# Nanobody mutations at the interface with a DUF4440 domain-containing protein

Target, a DUF4440 domain-containing protein from Pseudomonadota: MAVGAVHLPLLDHVLEALLHPSFREFGRSGAHYTRQEIVDSVSTQDVTAVIWSQDFAVEALAENLALLTYRSARVNEQGQLERHTNRASLWQRTDGGWKMRFHQGTATSGFEKQADSLSKKKLLPHYPRPERPIWPSTPK

Starting nanobody, numbered sequentially along the chain: EVKLVESGGGLVQPGGSLRLSCAASGSNFIFYAMGWYRQTPGKQRDLVADIIDPDNIHYGDSVKGRFTISRDNTKNTVYLQMNSLKPEDTAVYYCYGFVIPTGAYWGQGTQVTVSS

Predicted starting complex, target first:
């Protein structure tokens, strides 16, 4: 009965505050997306899509510039990873905080889903799964 | 890989105060938009407050002037100071974090009950 109710889309004001005015993206398909296209696509969020992300690295390139890299994949209904993607985001610090200036996804071959610290991870029975993360599933 | 752990909920009398905390794991906390939603039975979650940075804070209309959100990036923690609490503030309060493009993360929720 409560399916989907806890996966509300990101509010417009939050997304607008996180995206630099000159933001653009190259999607994993090779398509180019403008800031406006990304903002528009969030309003049609697919709350059933689950994106797994791992291997986060943050590098300070300058005082006001950071590179975030990681790998992601879609989790299908059987819990298997598909649509594996290498991801990079350039973040720029402004007077209004850190803003994402650029994002790129690049299709890649599969990788193994990394459990959090396989041998030392505390089990999470009261935390049945992470909230379904919603960066809009852009099937493009 | 990202976990949000809430604390500070409980029972308080009308007019009282309560401080909620939400600790986040992960090395990319500075890029998160952080916030709080609340939910009463049978209703959708309502925005209580969110914060990207001290100049980018938003409050729900029913809590403006009574609640204050803040964050400490060195401790990966966001706070909600709730003053002048009313019975209408009774709800489950969920910590929320969003990092582009991985999406939204939610805590397990903490109950706040305002009654005599």
């Amino acid at each position: 009965m409560a399916v989907g109710a806890v996966h509300l889309p990101l509010l417009d004001h939050v997304l607008e505050a996180l995206l630099h005015p000159s933001f653009r993206e190259f999607g994993r398909s090779g398509a180019h997306y403008t800031r406006q296209e990304i903002v528009d696509s969030v309003s049609t969020q697919d709350v059933t899509a689950v994106i797994w992300s791992q291997d986060f690295a943050v590098e300070a390139l300058a005082e006001n510039l950071a590179l975030l890299t990681y790998r992601s994949a879609r989790v299908n209904e059987q819990g298997q990873l598909e649509r594996h993607t290498n991801r990079a985001s350039l973040w720029q610090r402004t007077d209004g905080g850190w803003k994402m200036r650029f994002h790129q996804g690049t299709a890649t071959s599969g990788f193994e889903k990394q459990a959090d610290s396989l041998s030392k991870k505390k089990l999470l029975p009261h935390y049945p799964r992470p909230e379904r993360p919603i960066w809009p599933s852009t099937p493009k | 890989e990202v976990k949000l752990v809430e604390s500070g909920g409980g029972l308080v009398q009308p007019g009282g105060s309560l401080r909620l905390s939400c600790a986040a794991s992960g090395s990319n906390f500075i890029f998160y938009a952080m916030g709080w939603y609340r939910q009463t039975p049978g209703k959708q979650r309502d925005l209580v407050a969110d914060i990207i940075d001290p100049d980018n804070i938003h409050y729900g209309d029913s809590v403006k002037g009574r609640f204050t959100i803040s964050r400490d990036n060195t401790k990966n923690t966001v706070y909600l100071q709730m003053n002048s609490l009313k019975p209408e503030d009774t709800a489950v309060y969920y910590c929320y974090g969003f990092v582009i493009p991985t999406g939204a993360y939610w805590g397990q929720g903490t109950q706040v009950t305002v009654s005599s």

All structures and binding effects described here are computed predictions, not measurements.

## Contacts of CDR3 and CDR1

The first variant carries Y32M, I100V and P101Y. In the starting binder, Tyr32 has no stable partner, Ile100 lies against target Leu15, Leu18, Leu19 and Met100, and Pro101 meets target His103 and Trp135. Following these mutations, the target is predicted to be bound better, and the variant becomes the running best.

Binder Tyr101 contacts target Phe23, Met100 and His103 and hydrogen-bonds to target Glu25. Binder Val100 gives up target Leu19, and binder Met32 remains unengaged. The pose shifts, and binder Asp53 forms a salt bridge with target Lys99. The tyrosine's ring and hydroxyl plausibly help, although its effect is not isolated.

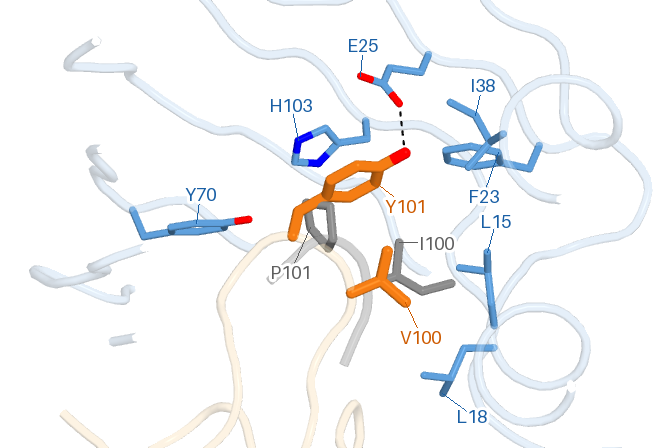
P101Y and I100V near target Leu15, Phe23, Glu25 and His103, with old side chains gray, new ones orange and target residues blue. Only one of the repeated predictions is pictured each time, with dashes for its possible hydrogen bonds; a bond that most other predictions lack is treated as absent in the text.

The next variant combines N28S, F31G and Y101G. Binder Asn28 grazes target Phe56, Val58 and Leu68, binder Phe31 sits among target Val58, Ala66, Leu68, Trp91 and Trp98, and binder Tyr101 makes the contacts just described. In the prediction, these mutations greatly weaken binding, and they are discarded. No reliable pose emerges. Glycine removes both aromatic rings and loosens the backbone, which probably costs both packing and loop order.

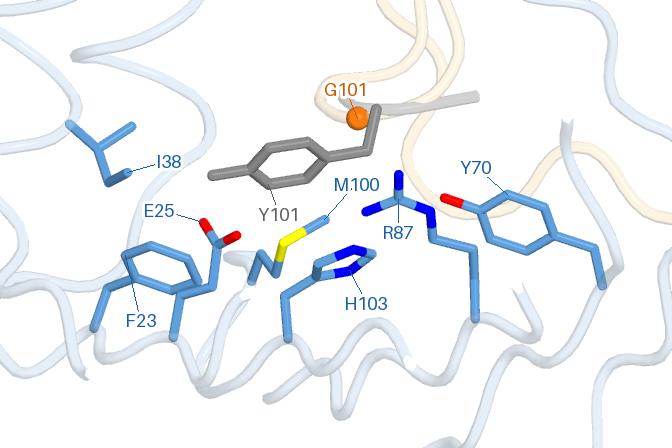
Y101G, overlaid on the earlier pose, near target Phe23, Glu25, Met100 and His103.

V99N alters a binder valine that only brushes target Trp91. Per the model, it probably enhances recognition of the target, and it is carried forward. Binder Asn99 has only marginal contact with target Leu18, Trp91 and Met100. As the pose adjusts, binder Asn28 settles against target Phe56 and binder Val100 leaves target Leu18. These contacts do not clearly explain the gain.

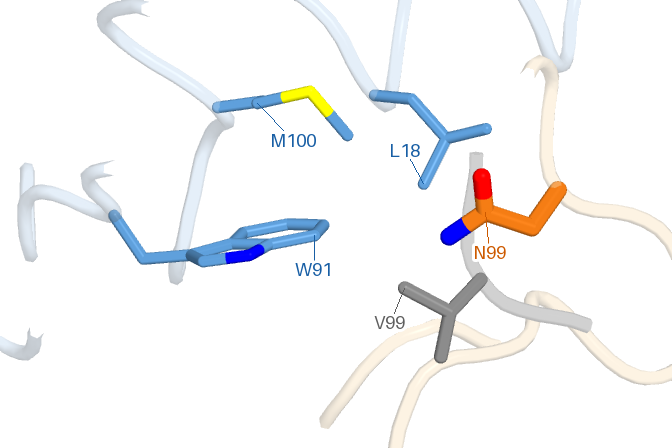
V99N beside target Leu18, Trp91 and Met100.

## CDR2 near target Ala17 and Gly96

D53N and N56T both fall in CDR2. Binder Asp53 touches target Gly97 and hydrogen-bonds to the backbone of target Trp98, while binder Asn56 hydrogen-bonds to the backbone of target Ala17 and Gly96. The computed reading is a probable loss in affinity, so neither is kept.

In a shifted pose, binder Asn53 retains its hydrogen bond, but binder Thr56 merely skims the target, and binder Tyr101 and Thr102 lose target Phe23 and Tyr70, respectively. Threonine may lack the reach of asparagine, though the lost charge at binder position 53 could also be responsible.

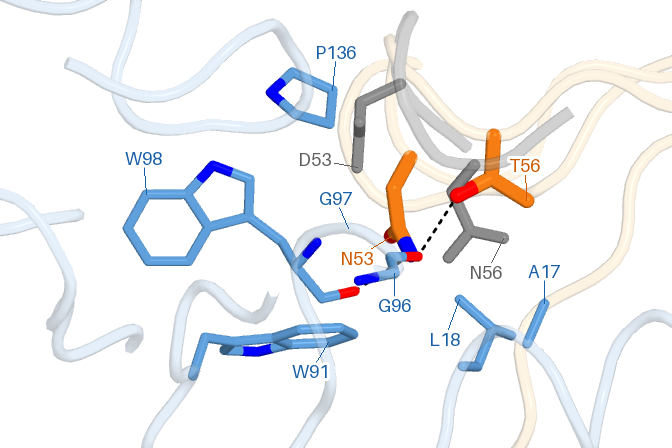
D53N and N56T near target Ala17, Gly96, Gly97 and Trp98.

N56K replaces the same backbone-bonding asparagine, and F98L replaces a binder ring resting on target Leu11, Val14, Leu15 and Leu18. The pair yields a binder expected to grip the target far less firmly than the running best, which stands. Binder Lys56 touches target Ala17 without the hydrogen bonds, and binder Leu98 retains only target Val14. Losing polar and hydrophobic contacts together may explain the drop, but their shares cannot be separated.

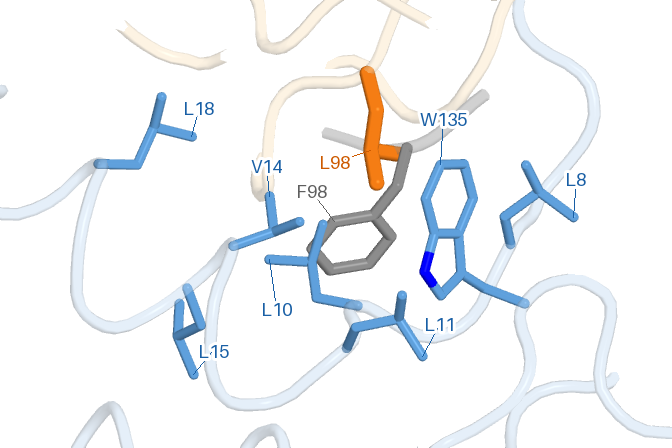
F98L among target Leu11, Val14, Leu15 and Leu18.

Another variant pairs I52L with D53N. Binder Ile52 rests on target Ala17 and Leu18, and binder Asp53 engages target Gly97 and Trp98. The resulting design is modelled as a looser binder than the running best and is set aside. Binder Leu52 keeps the same partners, binder Asn53 bonds instead to the backbone of target Gly96, and binder His58 gains a hydrogen bond to target His13. That extra bond apparently does not offset the altered shape or charge.

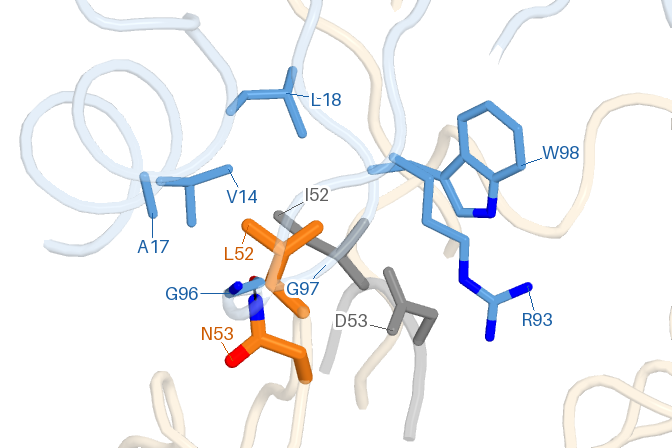
I52L and D53N near target Ala17, Leu18, Gly96 and Trp98.

D53N then appears alone, neutralizing the binder aspartate that bonds to the backbone of target Trp98. Following this mutation, the target is predicted to be bound worse than by the running best, so the aspartate stays. Binder Asn53 again bonds to the backbone of target Gly96, and binder Leu47 reaches target Leu10. Because the two side chains are similar in size, the carboxylate itself probably matters. Attraction to target Lys99 is one possibility, although the current running best does not show that salt bridge.

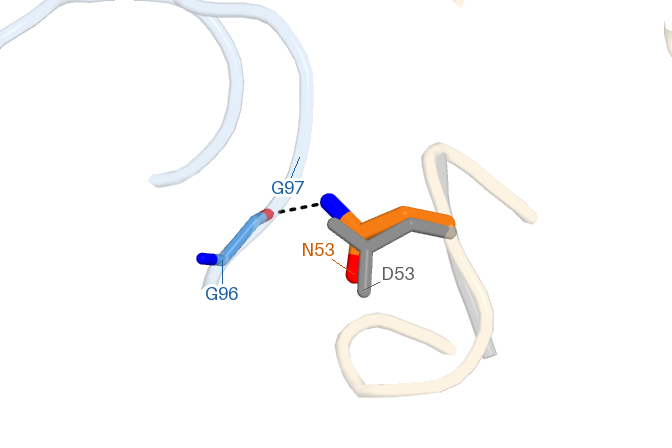
D53N beside target Gly96 and Gly97, with the old binder overlaid on the new pose.

## Around target Phe56 and Tyr70

F98S and T102S shrink two CDR3 side chains. Binder Phe98 covers target Leu11, Val14, Leu15 and Leu18, and binder Thr102 touches target Tyr70. In the prediction, these mutations strengthen binding, and both enter the running best.

Binder Ser98 only grazes target Leu10 and Leu18. However, binder Ser102 contacts target Phe56 and Tyr70 and makes a backbone hydrogen bond to target Ser53, while binder Tyr37, in the framework, meets target Leu8. The smaller residues may let the nanobody reseat, making the ring dispensable in this setting.

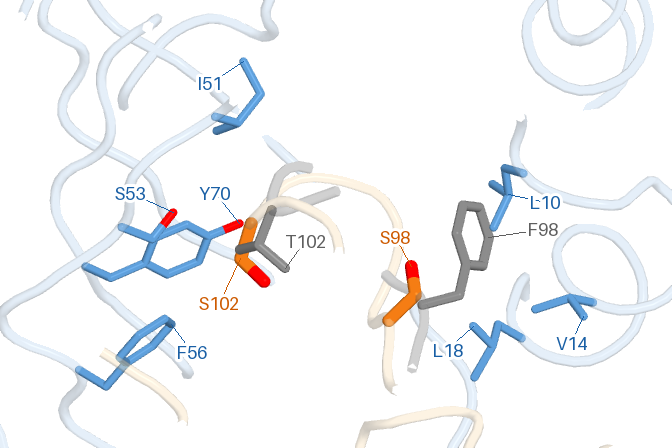
T102S and F98S near target Leu10, Leu18, Ser53, Phe56 and Tyr70.

F31V and S102N come next. Binder Phe31 nestles against target Val58, Ala66, Trp91 and Trp98, and binder Ser102 adjoins target Ser53, Phe56 and Tyr70. Per the model, the pair probably impairs recognition severely, and it is dropped. The variant cannot be placed on the target with confidence. Valine may underfill the hydrophobic site, and asparagine may fit poorly where serine sits.

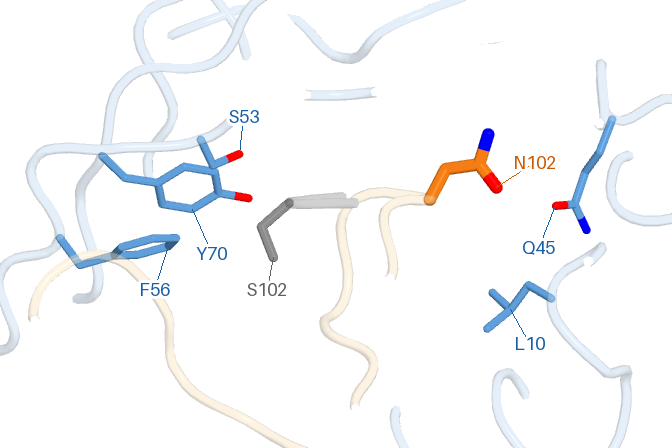
S102N, overlaid on the earlier pose, near target Ser53, Phe56 and Tyr70.

I52L, N99L and S102T are applied together. Binder Ile52 contacts target Val14, Ala17 and Leu18; binder Asn99 skims target Leu18, Leu68, Trp91 and Met100; and binder Ser102 has its backbone bond to target Ser53. The computed reading is a probable loss in affinity, leaving the running best unchanged. Binder Leu52 loses target Val14, binder Leu99 gains no firm packing, and binder Thr102 touches target Ser53 without the hydrogen bond. The added hydrophobic bulk seems to buy no better fit.

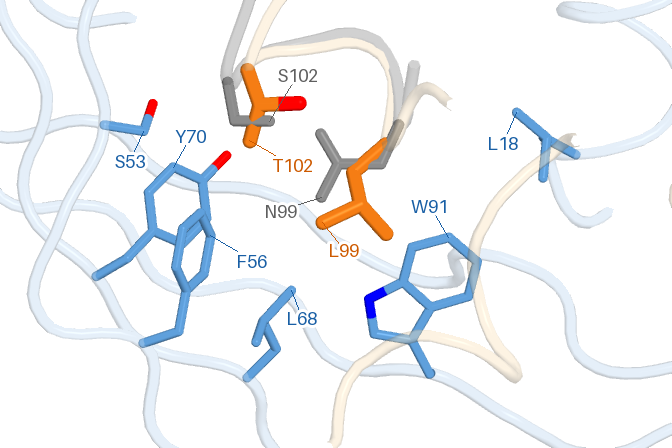
S102T and N99L near target Ser53, Phe56, Leu68, Tyr70 and Trp91.

N28I and H58F change binder Asn28, which lightly touches target Phe56, Val58 and Leu68, and binder His58, which leans on target His13. They yield a binder expected to grip the target more firmly, and it becomes the running best. Binder Ile28 now packs against target Phe56 and Leu68, while binder Phe58 stays on target His13. Isoleucine plausibly suits that nonpolar patch better than an amide does, though either mutation may contribute.

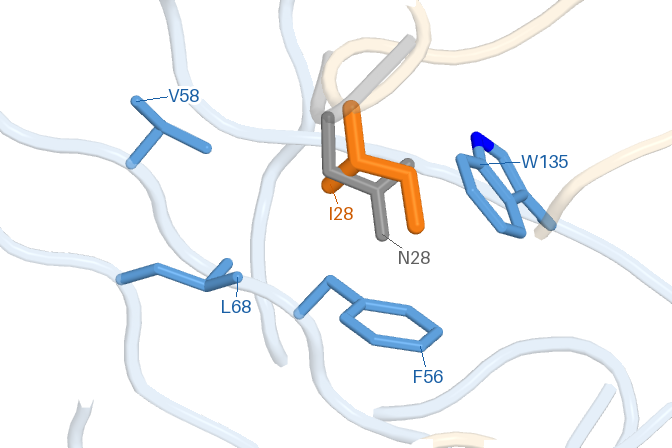
N28I beside target Phe56, Val58 and Leu68.

## The target helix at His13 and Ala17, and other loop contacts

N56L and Y105R replace binder Asn56, now resting on target Ala17, and binder Tyr105, at the fringe of target Ser53 and Phe56. The resulting design is modelled as a looser binder than the running best and is not retained. Binder Leu56 still meets target Ala17, and binder Arg105 only brushes target Trp52. The cost may be indirect: the pose moves, breaking the salt bridge from binder Asp53 to target Lys99 and a backbone bond from binder Ser102 to target Tyr70.

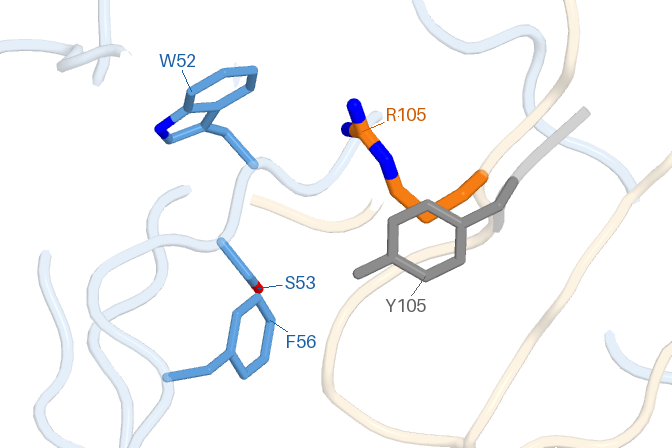
Y105R near target Trp52, Ser53 and Phe56.

N56W and Y105S revisit the same binder residues, one against target Ala17 and the other skirting target Ser53 and Phe56. Following these mutations, the target is predicted to be bound far worse, and the running best stands. Binder Trp56 gains no partner beyond target Ala17, and binder Ser105 has no stable contact. Binder Ile28, Ala33 and Asp53 lose target Leu68, Leu18 and Gly96, respectively. The bulky indole may displace the binder, or the missing tyrosine may leave CDR3 less supported.

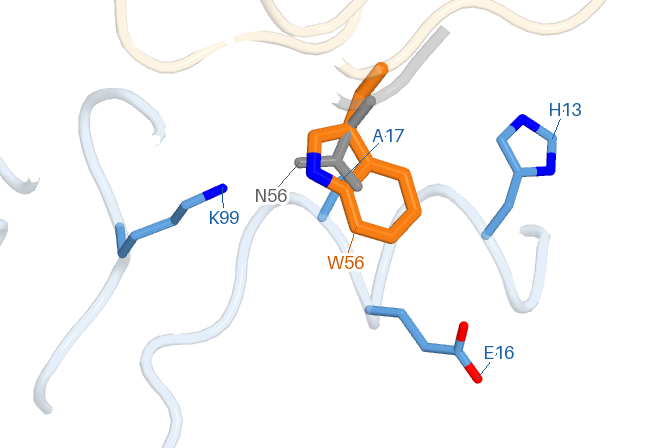
N56W near target His13, Glu16, Ala17 and Lys99.

F31Q and F58L exchange binder Phe31, set against target Val58, Ala66, Trp91 and Trp98, and binder Phe58, on target His13. In the prediction, they greatly weaken binding, and neither is adopted. No dependable pose is obtained. Polar glutamine is probably a poor match for the hydrophobic site. Every variant lacking binder Phe31 behaves this way, although each also carries another mutation.

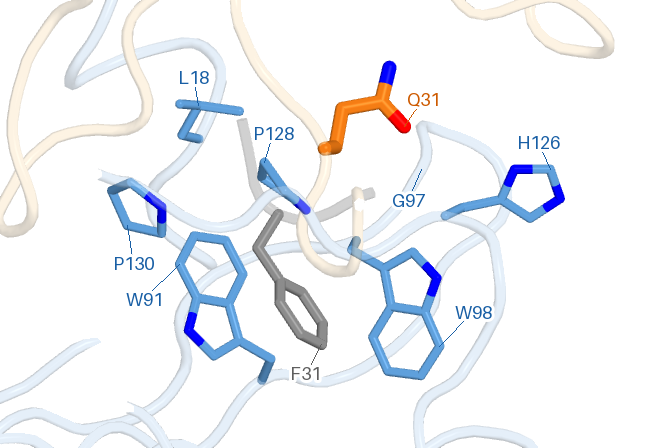
F31Q with target Leu18, Trp91 and Trp98.

## The CDR1 edge and the CDR3 tip

I30D and S102T alter binder Ile30, which touches target Trp98, and binder Ser102, which makes backbone bonds to target Ser53 and Tyr70. Per the model, the pair probably leaves recognition intact, and the running best is unchanged. Binder Asp30 scarcely reaches target Trp98. Binder Thr102 keeps the bond to target Ser53 and the packing against target Phe56 and Tyr70, but not the bond to the latter. The lost contacts appear to matter little here.

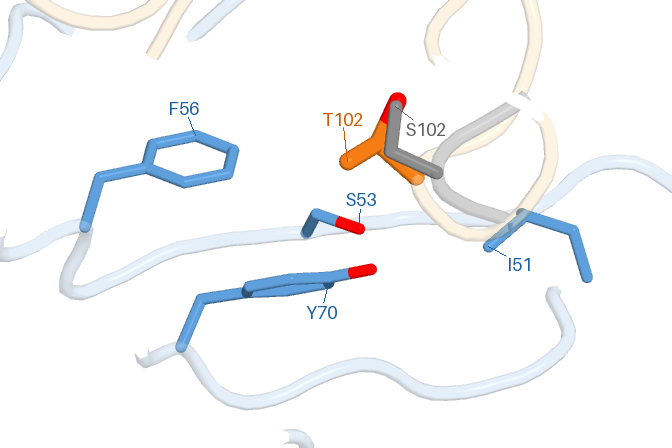
S102T near target Ile51, Ser53, Phe56 and Tyr70.

F58K, Y101S and S102Y are combined. Binder Phe58 lies on target His13, binder Tyr101 engages target Phe23, Glu25, Arg87, Met100 and His103, and binder Ser102 fits against target Ser53, Phe56 and Tyr70. The computed reading is a probable large loss in affinity, and the variant is discarded.

Binder Lys58 and Ser101 make only glancing contacts, and the hydrogen bond to target Glu25 disappears. Binder Tyr102 meets target Tyr70 and Trp135 but lacks the backbone bonds. A tyrosine one position along apparently cannot replace the one removed.

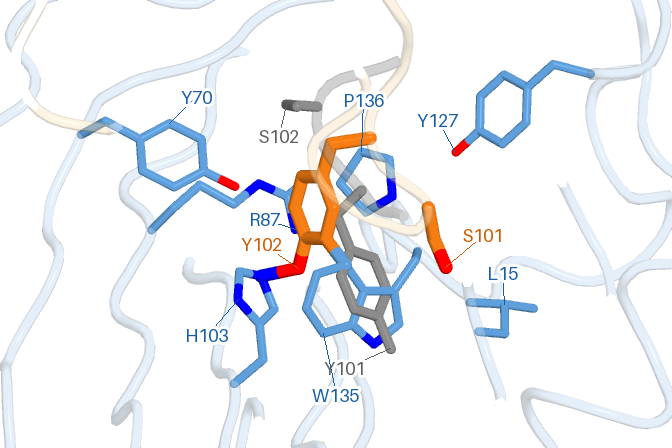
S102Y and Y101S near target Tyr70, Arg87, His103 and Trp135.

I30T alone changes the binder isoleucine lying against target Trp98. It yields a binder expected to grip the target about as firmly as the running best, which is retained. Binder Thr30 preserves the contact, suggesting that this position does not need a fully hydrophobic side chain.

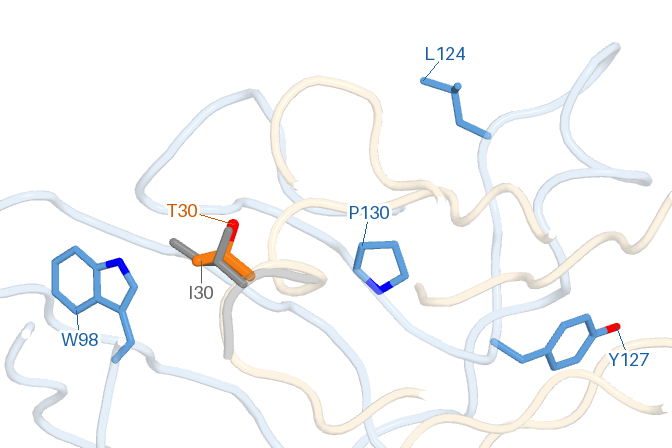
I30T near target Trp98, Leu124, Tyr127 and Pro130.

I30D and V100I change binder Ile30, beside target Trp98, and binder Val100, which contacts target Leu10, Leu15 and Met100. The resulting design is modelled as a far looser binder than the running best and is not kept. It adopts a different pose, with binder Ile100 retaining only target Leu15 and binder Asp30 grazing target Ser53 and Phe56. Since I30D is tolerated alongside S102T, crowding by the larger isoleucine is the likelier cause, but V100I is not tested alone.

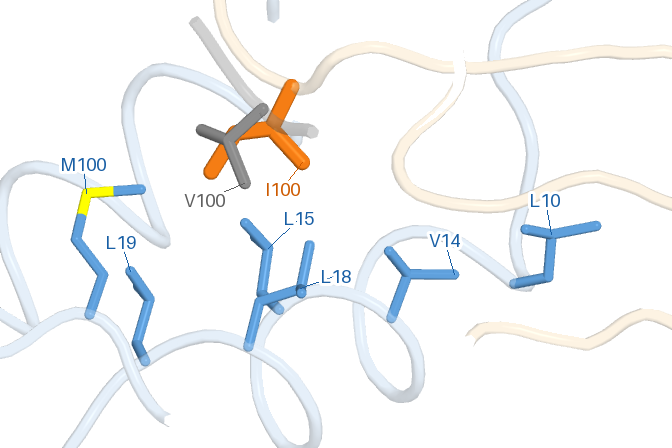
V100I among target Leu10, Leu15, Leu18 and Met100.

## The whole interface

The best design overall carries N28I, Y32M, H58F, F98S, V99N, I100V, P101Y and T102S. It is predicted to bind far better than the starting nanobody, with a confidently modelled interface.

Final nanobody: EVKLVESGGGLVQPGGSLRLSCAASGSIFIFMAMGWYRQTPGKQRDLVADIIDPDNIFYGDSVKGRFTISRDNTKNTVYLQMNSLKPEDTAVYYCYGSNVYSGAYWGQGTQVTVSS

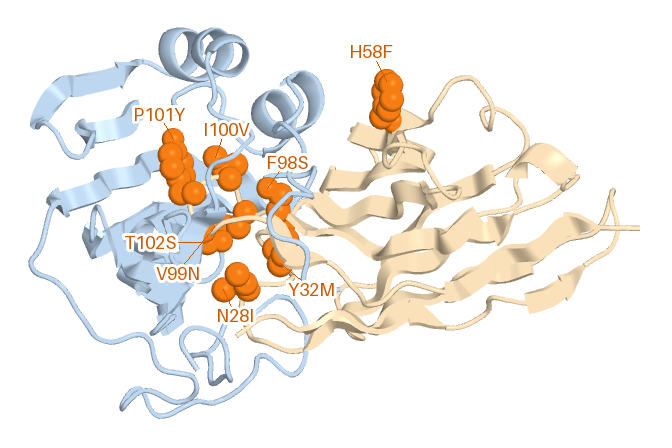
The final complex, with the target pale blue, the binder pale orange and side chains that differ from the start as orange spheres.

The predictions favor a binder with aromatic residues in both CDR1 and CDR3: binder Phe31 against target Val58, Ala66, Trp91 and Trp98, and binder Tyr101 against target Phe23, Met100 and His103, with a hydrogen bond to target Glu25. Compact neighbors appear to suit that tyrosine, namely valine at binder position 100 and serine, or possibly threonine, at 102.

Around these, the predictions favor nonpolar packing by binder Ile28 on target Phe56 and Leu68, and by binder Ile52 and Phe58 along the target helix from His13 to Leu18. Single mutations support aspartate over asparagine at binder position 53 and asparagine over valine at 99, while binder position 30 tolerates polar residues. The other preferences rest on combined mutations and are less certain. The changes to avoid, as modelled, are removing binder Phe31 or Tyr101, neutralizing binder Asp53, replacing binder Asn56 or Tyr105, and placing bulkier residues at binder positions 100 and 102 than those named above.